The target is a DUF2188 domain-containing protein from Actinomycetes.

Target sequence: MPGRPDPAGTSEGPAGGAAADAPWTWRYETADGHVTGHSETFDSQSDAETWLGTEFEDLLEHGVDKVTLLEGERVAYGMSLHES

Starting nanobody, with residues numbered sequentially along the chain: QVQLQESGGGLVQPGGSLRLSCAASGRTDGIIMDSWFRQAPGKEREFVAVAYVEPGRTFYADSVQGRFTVSRDDAKNTVYLQMNSLKPEDTAVYYCAIDQEDYYGGRPEYWGQGTQVTVSS

The two are predicted to dock like this:
């Protein structure tokens, strides 16, 4: 059986104790490597990626040069917001 | 509802070029973005590039920036990955994926089967 979804009640490793999947966030970075902030949290990688497509111009205007996608503390990937 | 088919992989020498294609068929409206990922043996799948349909913007992983270019041909429902200056570390199975909005506002993700790229002398 695939990973157990979170049931109500006391069946083990439930969401409460094993926490739901860690939230997805973007970490904001300048070109010289300074972290300047983080996005709001997202429930899925797809949601985070869709959000970036609508928000990257505002991020650029506020001095963000690069973003790193995180699942909790795990780095999924990073990318420059500048045109190549 | 949508099928993706990659093509264009092969064996190439370091410094060479390849162009991958990802053709979409079936329901092709509502696509939000097209992505390329790759996976080398024994490693996790990693992001390569993304092309957003709106506003038509592209982004790249640092490791491929300046060497790879993603583009779309909307008339053919096809996304391309032009790979130049290939290096042995680019050896991987390359996958295309799309996120597509469904009737309920969900964004299901669809993946192709992958195409092998091998960069070796």
């Amino acid at each position: 059986m695939p990973g157990r979804p979170d049931p109500a009640g006391t069946s083990e490793g439930p969401a409460g104790g094993a926490a739901a999947d860690a939230p997805w966030t973007w970490r904001y970075e300048t070109a010289d490597g300074h972290v300047t902030g983080h996005s709001e949290t997202f429930d899925s990688q797809s949601d985070a990626e869709t959000w970036l497509g609508t928000e990257f111009e505002d991020l650029l205007e506020h001095g963000v040069d690069k973003v790193t996608l995180l699942e909790g503390e795990r780095v999924a990937y990073g990318m420059s917001l500048h045109e190549s | 509802q949508v099928q993706l088919q990659e093509s264009g992989g092969g064996l190439v020498q370091p410094g060479g070029s390849l162009r991958l294609s990802c053709a979409a068929s079936g329901r092709t409206d509502g696509i939000i973005m097209d992505s390329w990922f790759r996976q080398a043996p024994g490693k996790e799948r990693e992001f390569v590039a993304v092309a957003y349909v709106e506003p038509g913007r592209t982004f790249y992983a640092d490791s491929v920036q300046g060497r790879f270019t993603v583009s779309r041909d909307d008339a053919k429902n096809t996304v391309y990955l032009q790979m130049n200056s290939l290096k042995p570390e680019d050896t991987a199975v390359y996958y295309c994926a799309i996120d597509q909005e469904d009737y309920y506002g969900g964004r299901p993700e669809y993946w192709g089967q992958g195409t092998q790229v091998t960069v070796s002398s």

Every structure and every outcome described here is computed; none has been tested by experiment.

## Design 1: D34N + P108T

Two replacements are made together in the starting nanobody, which serves as the first template. Asp34 in CDR1 becomes asparagine, which removes a negative charge, and Pro108 in CDR3 becomes threonine, which exchanges a rigid ring for a small polar side chain. Neither original residue has a steady contact with the target.

The design scores above the template and becomes the new one. Asn34 and Thr108 make no steady target contact either, so the contacts do not explain the gain. Nor can it be assigned to one replacement, since the two are not separated.

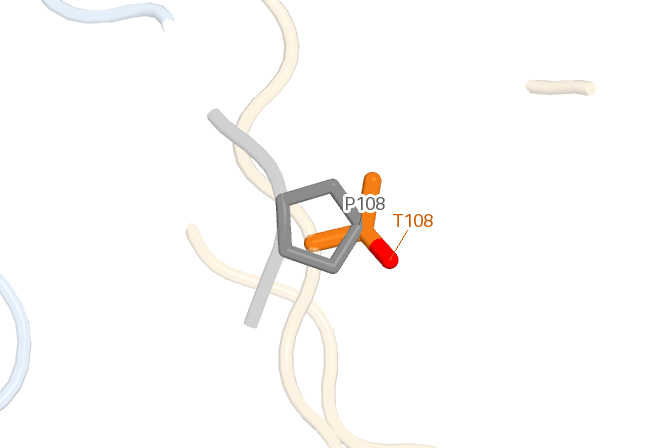
Close-up of P108T, with the old side chain in gray and the new one in orange; target residues would be blue, but none is close enough to be drawn. Throughout, dashed lines are the polar contacts of just the one model drawn; the discussion ignores those that don't recur across predictions.

## Design 2: Y52N + R107W

Tyr52 in CDR2 lies against Glu49 and Gly53 on a target helix, and its side chain hydrogen-bonds to the backbone of Glu49. Arg107 in CDR3 forms a salt bridge with the target's Asp47, as well as a hydrogen bond and close contact with Thr50. Here asparagine replaces the tyrosine and tryptophan replaces the arginine.

The modelled interface deteriorates severely, and the template stays. The prediction does not settle on a reliable placement, so the new contacts cannot be read. A likely factor is the loss of positive charge opposite Asp47, together with the loss of the Tyr52 ring, but the pair does not show how much each matters.

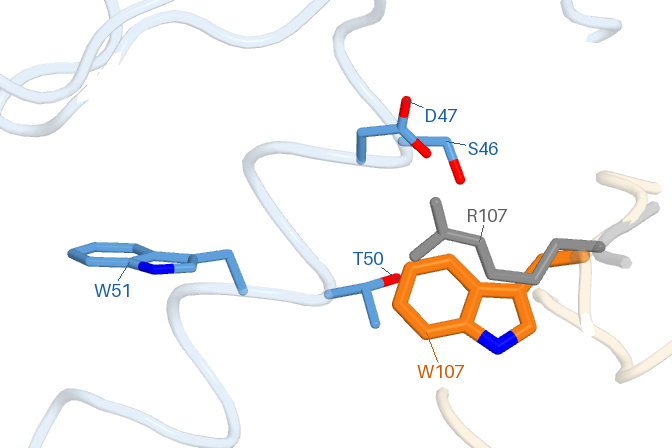
Close-up of R107W, with the variant laid onto the template's pose, beside target residues Ser46, Asp47, Thr50 and Trp51.

## Design 3: Y52F

This replacement removes only the hydroxyl group of Tyr52. In the template, that side chain touches Glu49 and Gly53 and hydrogen-bonds to the backbone of Glu49.

Y52F is predicted to be harmful, and the template is kept. Phe52 still rests against both Glu49 and Gly53, but the hydrogen bond is gone. Since the aromatic contact survives, the missing polar group is the probable reason for the lower score.

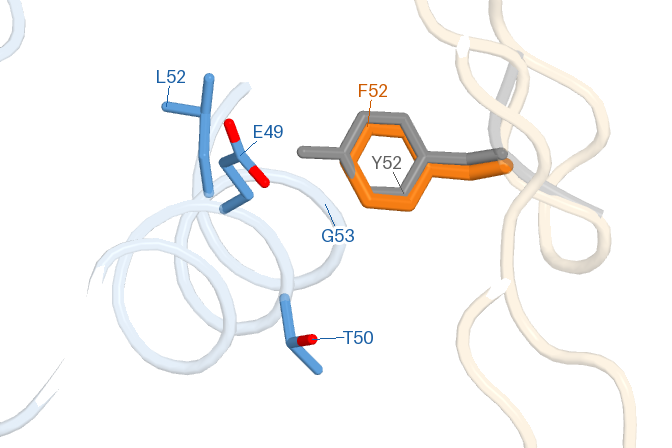
Close-up of Y52F beside target residues Glu49, Thr50, Leu52 and Gly53.

## Design 4: Y52L

The same CDR2 position now receives leucine, which is nonpolar like phenylalanine but has no aromatic ring. At stake are the contacts of Tyr52 with Glu49 and Gly53 and its hydrogen bond to the Glu49 backbone.

The design scores far below the template, which remains in place. No dependable pose emerges, so the contacts of Leu52 are unknown. Compared with Y52F, the drop is larger, which suggests that the ring matters as well as the hydroxyl.

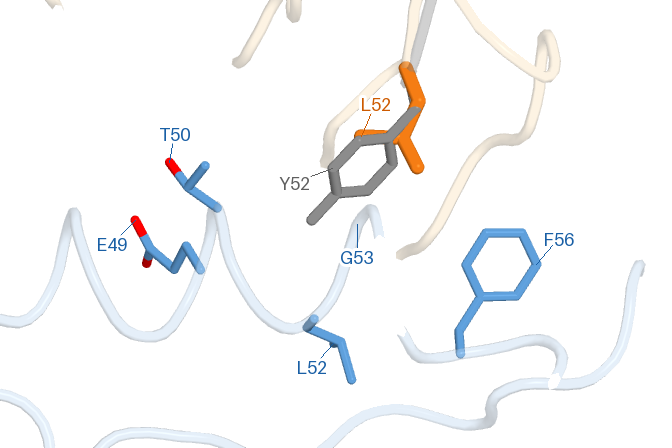
Close-up of Y52L beside target residues Glu49, Thr50, Leu52, Gly53 and Phe56.

## Design 5: F59L

Phe59, in CDR2, sits against three nonpolar target residues: Phe56 on the helix, Met79 on a strand and Leu81 in the loop that follows. Leucine keeps the nonpolar character but is smaller and not aromatic.

The modelled interface deteriorates, and the template is unchanged. Leu59 still reaches Met79 and Leu81 but no longer touches Phe56. The smaller side chain probably fills this greasy patch less completely.

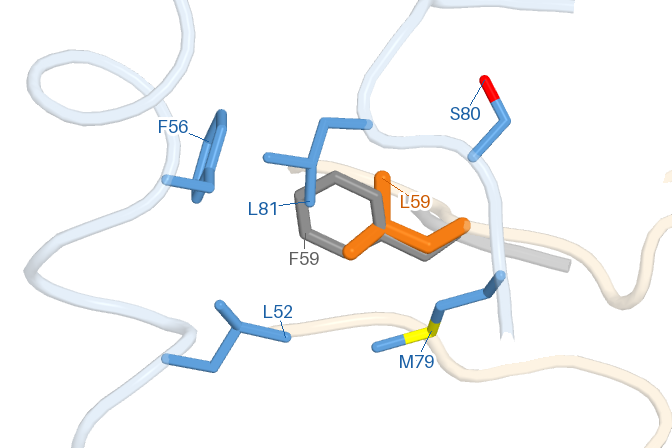
Close-up of F59L beside target residues Leu52, Phe56, Met79, Ser80 and Leu81.

## Design 6: R57Y

Arg57 in CDR2 spans two parts of the target. It lies against Phe56 on the helix and Glu83 in a loop, and its side chain hydrogen-bonds to the backbone of Leu81. Tyrosine brings an aromatic ring but no positive charge.

R57Y is predicted to be strongly harmful, so the template stays. The model gives no trustworthy placement, and the contacts of Tyr57 are therefore unknown. One plausible cause is the loss of a positively charged side chain near the acidic Glu83.

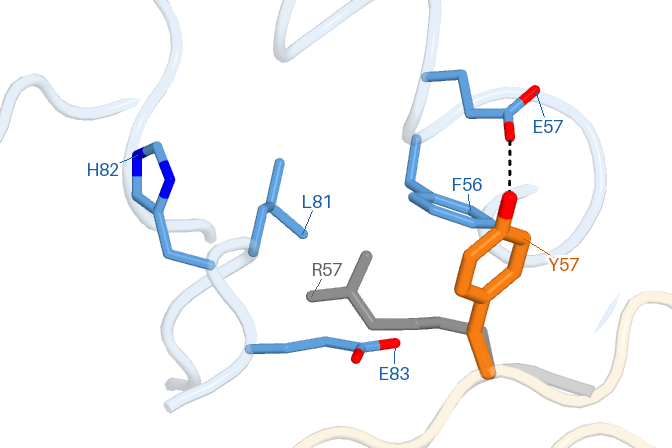
Close-up of R57Y beside target residues Phe56, Glu57, Leu81, His82 and Glu83.

## Design 7: F59W + E109R

At position 59, tryptophan takes the place of the phenylalanine that touches Phe56, Met79 and Leu81. At position 109 in CDR3, arginine takes the place of a glutamate that makes only marginal contact with the target's Ser46 and lies near Glu49, a residue of like charge.

The pair scores below the template and is not carried forward. This happens although contacts are added: Trp59 also reaches Leu52 and hydrogen-bonds to the backbone of Ser80 and Leu81, while Arg109 touches Ser46 and forms a salt bridge with Glu49. The pose shifts as well. The contact list does not explain the lower score, and the two replacements cannot be judged separately here.

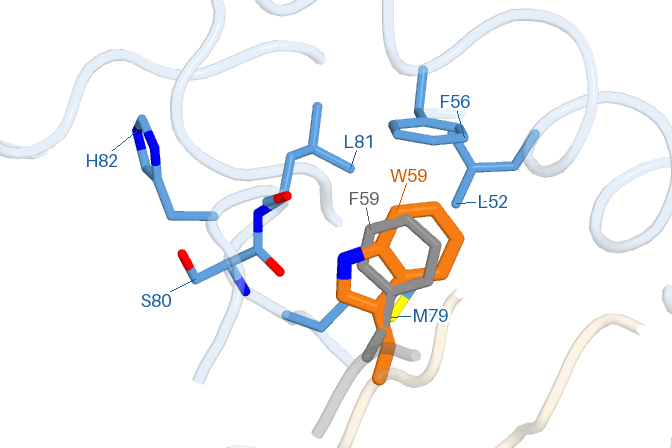
Close-up of F59W beside target residues Leu52, Phe56, Met79, Ser80, Leu81 and His82.

## Design 8: E109D

Glu109 in CDR3 again has only a marginal contact with Ser46. Aspartate keeps its negative charge on a shorter side chain.

The replacement is predicted to be harmless: the design scores level with the template, which is retained. Asp109 has no steady contact with the target. Shortening a side chain that contributes so little would be expected to change little.

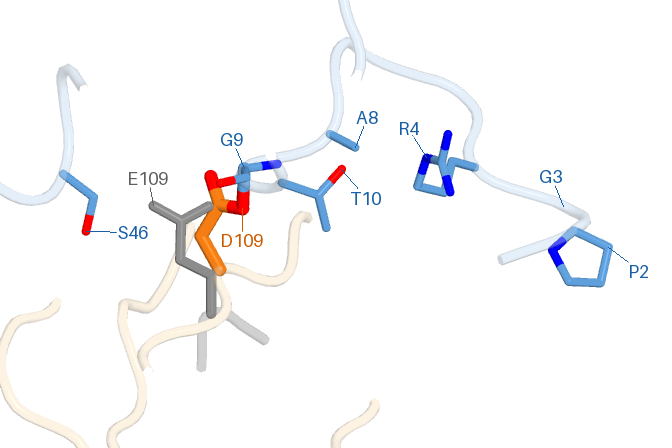
Close-up of E109D beside target residues Pro2, Gly3, Arg4, Ala8, Gly9, Thr10 and Ser46.

## Design 9: D99L

Asp99 in CDR3 hydrogen-bonds to Ser46 on the target helix, but it also places a negative charge close to the target's Glu49. Leucine gives up the hydrogen bond and the charge together.

The modelled interface improves by a large margin, and D99L joins D34N and P108T in the new template. Leu99 rests against Ser46. The likely benefit is relief from the repulsion between two acidic side chains, which appears to outweigh the lost hydrogen bond.

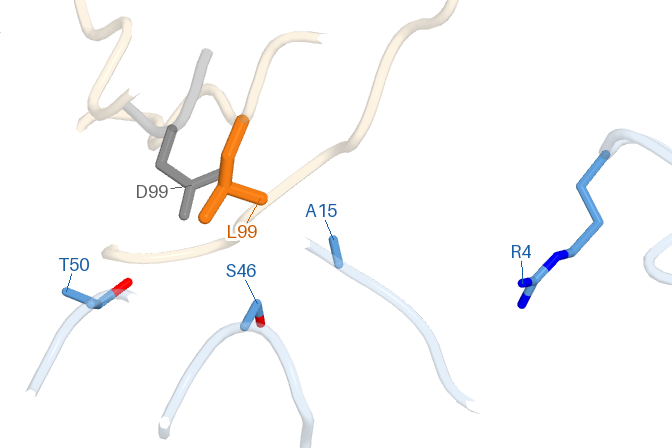
Close-up of D99L beside target residues Arg4, Ala15, Ser46 and Thr50.

## Design 10: F59Y + L99F

Two aromatic replacements are combined. Tyrosine replaces Phe59, which touches Phe56, Met79 and Leu81, and phenylalanine replaces Leu99, which touches Ser46.

The design scores far below the template, which stays as it was. No reliable pose is found, so neither new side chain can be assigned contacts. The extra polarity at position 59 or the extra bulk at position 99 might be responsible; this design alone cannot tell them apart.

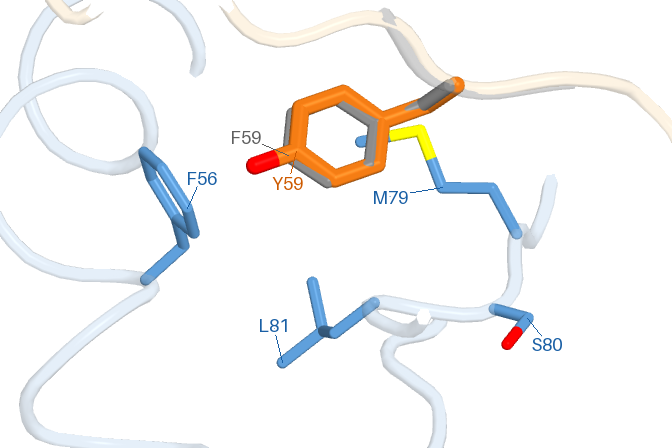
Close-up of F59Y, with the variant laid onto the template's pose, beside target residues Phe56, Met79, Ser80 and Leu81.

## Design 11: E109R

Glu109 now makes no steady contact with the target. The replacement turns its negative charge into a positive one, this time with Phe59 left in place and Leu99 beside Ser46.

The design scores above the template and replaces it. Arg109 forms a salt bridge with the target's Glu49, and the pose shifts. The attraction between opposite charges is the probable source of the gain, although the shift may also contribute.

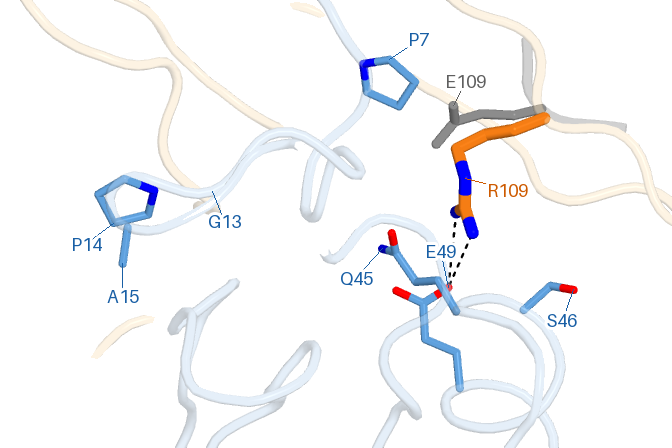
Close-up of E109R beside target residues Pro7, Gly13, Pro14, Ala15, Gln45, Ser46 and Glu49.

## Design 12: M33F + R109E

Met33 in CDR1 lies against Glu49, and Arg109 in CDR3 holds the same target residue in a salt bridge. Phenylalanine replaces the methionine, while position 109 returns to glutamate.

The pair is predicted to be harmless, with no clear change in score, and the template is retained. Phe33 keeps the contact with Glu49. Glu109 approaches that acidic residue with like charge but finds a salt bridge with Arg4 in a target loop. Elsewhere, the binder's Val50 gains contact with Met79, and its Trp111 with Arg4. The new salt bridge may offset the lost one, but M33F could also be compensating.

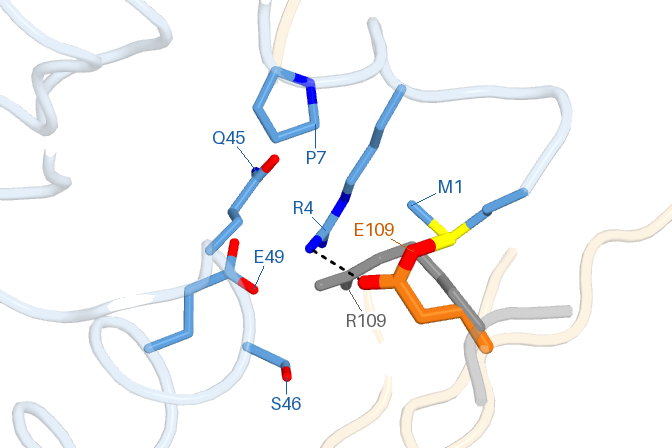
Close-up of R109E beside target residues Met1, Arg4, Pro7, Gln45, Ser46 and Glu49.

## Design 13: Y52R

Arginine is placed at position 52, where Tyr52 touches Glu49 and Gly53 and hydrogen-bonds to the Glu49 backbone. The new side chain is long, flexible and positively charged.

The modelled interface deteriorates severely, and the template does not change. The placement is too uncertain for contacts to be read. Even with an acidic residue nearby, a positive charge does not appear to make up for the lost aromatic ring.

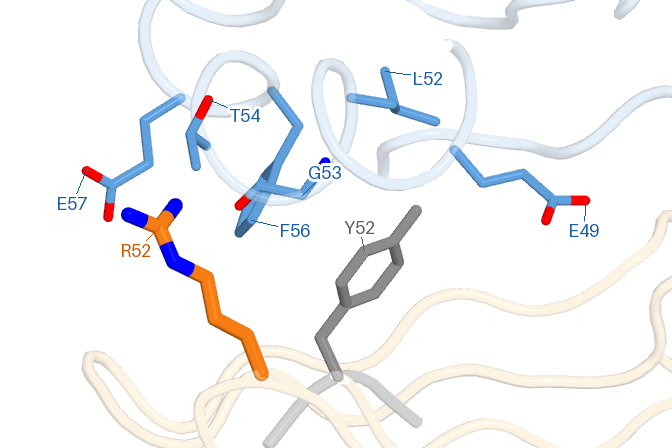
Close-up of Y52R beside target residues Glu49, Leu52, Gly53, Thr54, Phe56 and Glu57.

## Design 14: R57F

Arg57 still lies against Phe56 and Glu83 and hydrogen-bonds to the backbone of Leu81. Phenylalanine can offer a nonpolar ring to Phe56, but neither charge nor a hydrogen bond.

R57F is predicted to be harmful and is dropped. Phe57 retains only the contact with Phe56. There are gains elsewhere in the binder: Phe37 touches Tyr77, Tyr60 forms a backbone-to-backbone hydrogen bond with Ser80, and the Gln65 side chain hydrogen-bonds to the backbone of His82. These do not offset the loss, which probably reflects the missing polar and charged character at position 57.

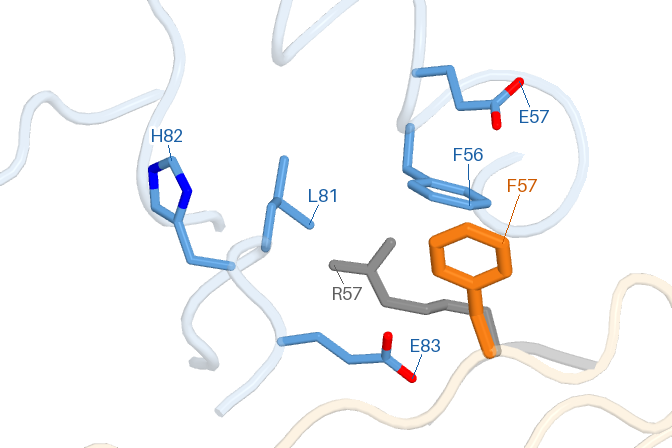
Close-up of R57F beside target residues Phe56, Glu57, Leu81, His82 and Glu83.

## Design 15: L99F

Leu99 sits against Ser46 in the template. Phenylalanine is also uncharged and nonpolar, but it is larger, and here it is tested alone.

The design scores far below the template, which is kept. Phe99 still meets Ser46, but the pose shifts. Arg109 gains a hydrogen bond to Ser46, while Arg107 loses its salt bridge with Asp47. The added bulk probably disturbs the neighboring CDR3 contacts.

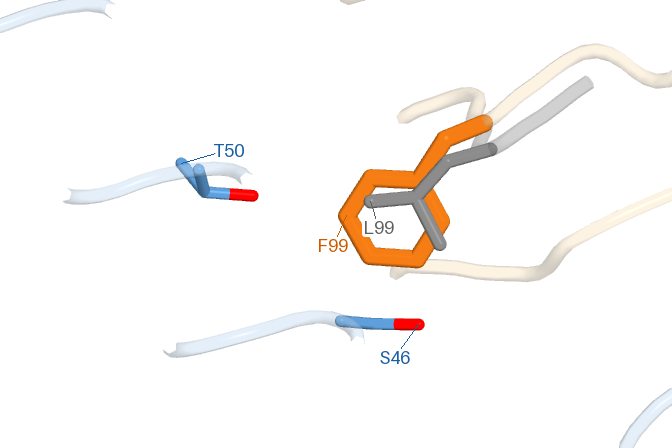
Close-up of L99F beside target residues Ser46 and Thr50.

## Design 16: R57Y

Tyrosine returns to position 57, now in the template that carries Leu99 and Arg109. Arg57 has the same contacts as before: Phe56, Glu83 and the backbone of Leu81.

The design scores below the template and is not adopted. This time a pose can be read. Tyr57 touches both Phe56 and Glu83, but the hydrogen bond to Leu81 is absent. The pose shifts, Phe37 gains contact with Tyr77, and Tyr60 loses Ser84. Shape alone seems insufficient here; the lost hydrogen bond and positive charge are the likely cost.

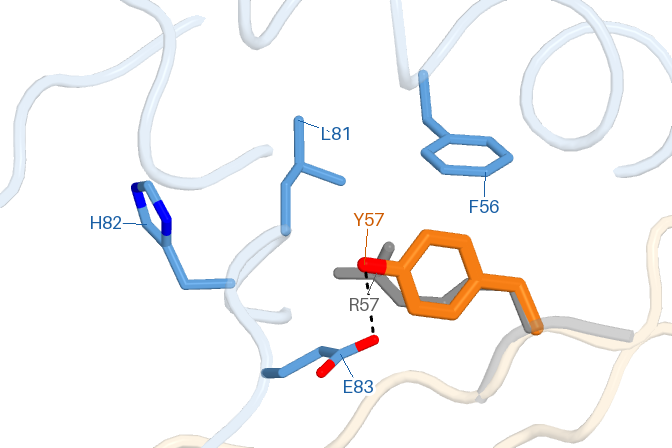
Close-up of R57Y beside target residues Phe56, Leu81, His82 and Glu83.

## Design 17: Y52Q

Glutamine is polar and uncharged, so it could in principle form hydrogen bonds, but it lacks the ring of Tyr52. The original residue still touches Glu49 and Gly53 and bonds to the Glu49 backbone.

Y52Q is predicted to be strongly harmful, leaving the template in place. Its contacts remain unknown because the pose is not dependable. Polarity without an aromatic ring is apparently not enough at this position.

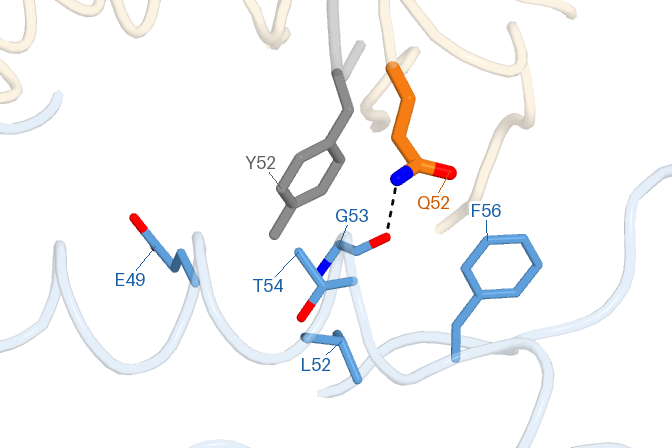
Close-up of Y52Q beside target residues Glu49, Leu52, Gly53, Thr54 and Phe56.

## Design 18: P55W + F59W

Two tryptophans enter CDR2. One replaces Pro55, which touches Phe56; the other replaces Phe59, which touches Phe56, Met79 and Leu81.

The modelled interface deteriorates, and the template stands. Trp55 moves its contacts to Gly53 and Thr54, with a hydrogen bond to the Gly53 backbone. Trp59 keeps all three earlier contacts, adds Leu52 and hydrogen-bonds to the Leu81 backbone. Phe37 also gains contact with Tyr77. The longer contact list does not account for the lower score; crowding by two large side chains is possible, but their effects are not separated.

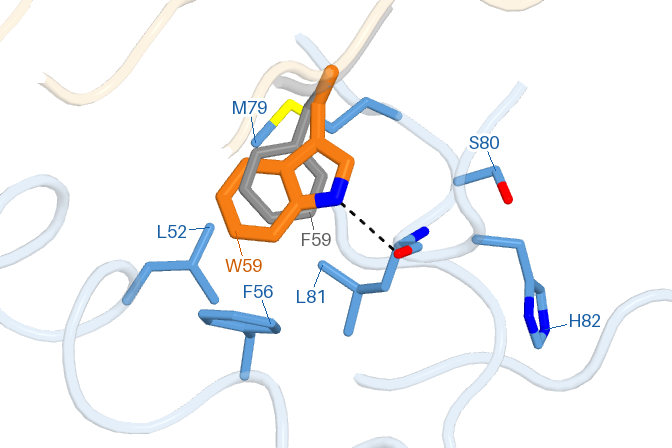
Close-up of F59W beside target residues Leu52, Phe56, Met79, Ser80, Leu81 and His82.

## Design 19: E54Q

Glu54 in CDR2 sits at the edge of the interface, with only a faint contact to Gly53. Glutamine is similar in size but carries no charge.

The score is essentially unchanged, and the template is retained. Gln54 has the same faint contact. With so little interaction at this position, removing the charge would be expected to matter little.

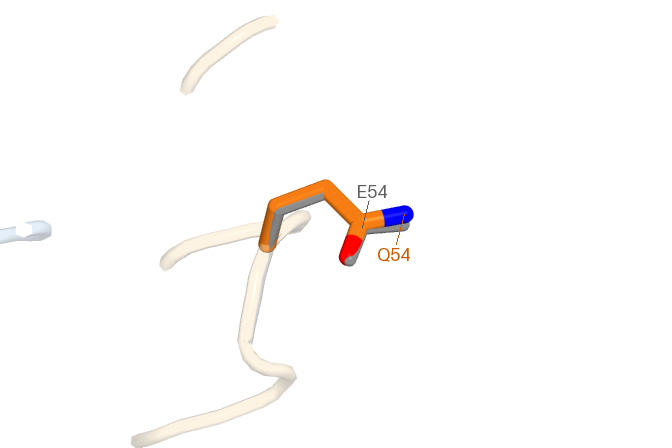
Close-up of E54Q, with no target residue close enough to be drawn.

## Best design overall

The best design carries D34N, P108T, D99L and E109R, and it scores far above the starting nanobody.

Final sequence: QVQLQESGGGLVQPGGSLRLSCAASGRTDGIIMNSWFRQAPGKEREFVAVAYVEPGRTFYADSVQGRFTVSRDDAKNTVYLQMNSLKPEDTAVYYCAILQEDYYGGRTRYWGQGTQVTVSS

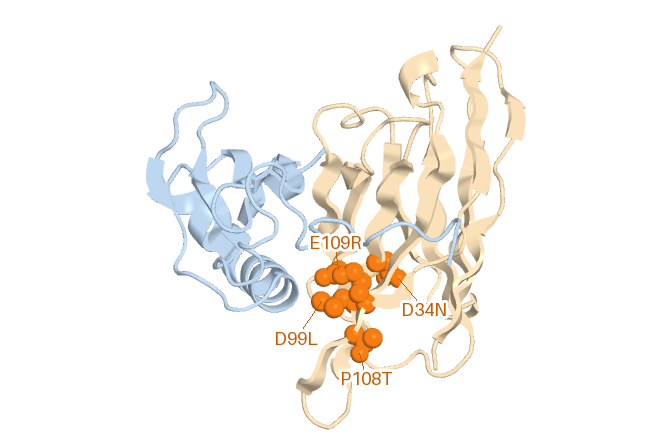
The whole final complex, with the target in pale blue, the binder in pale orange and the side chains that differ from the start as orange spheres.

## What this target wants from a binder

The predictions favor a binder that reads the target's helix from Ser46 to Phe56 and also reaches the nearby strand and loop around Met79 to Glu83.

Position 52 carries much of the interface and favors tyrosine. Phenylalanine keeps the ring but loses the hydrogen bond to Glu49 and scores lower; leucine, arginine and glutamine fare much worse. Position 59 favors phenylalanine against Phe56, Met79 and Leu81. Leucine is predicted to be too small. Tryptophan and tyrosine appear only in losing combinations, so the case against them is less certain, especially for tyrosine, whose partner L99F is strongly harmful alone.

Position 57 favors arginine, which combines contact with Phe56 and Glu83 with a hydrogen bond to the Leu81 backbone. Neither aromatic replacement matches it. Arg107 pairs with Asp47 and is worth keeping, although its only replacement came together with a change at Tyr52.

Near Glu49, the predictions disfavor aspartate at position 99 and favor leucine, while phenylalanine appears too bulky. Arginine at position 109 can pair with Glu49, but this preference is softer, because glutamate together with M33F scores about the same. Positions that hardly touch the target, such as 54, offer little to gain from the change tried. Finally, more contacts do not guarantee a better prediction, as the tryptophan combinations show.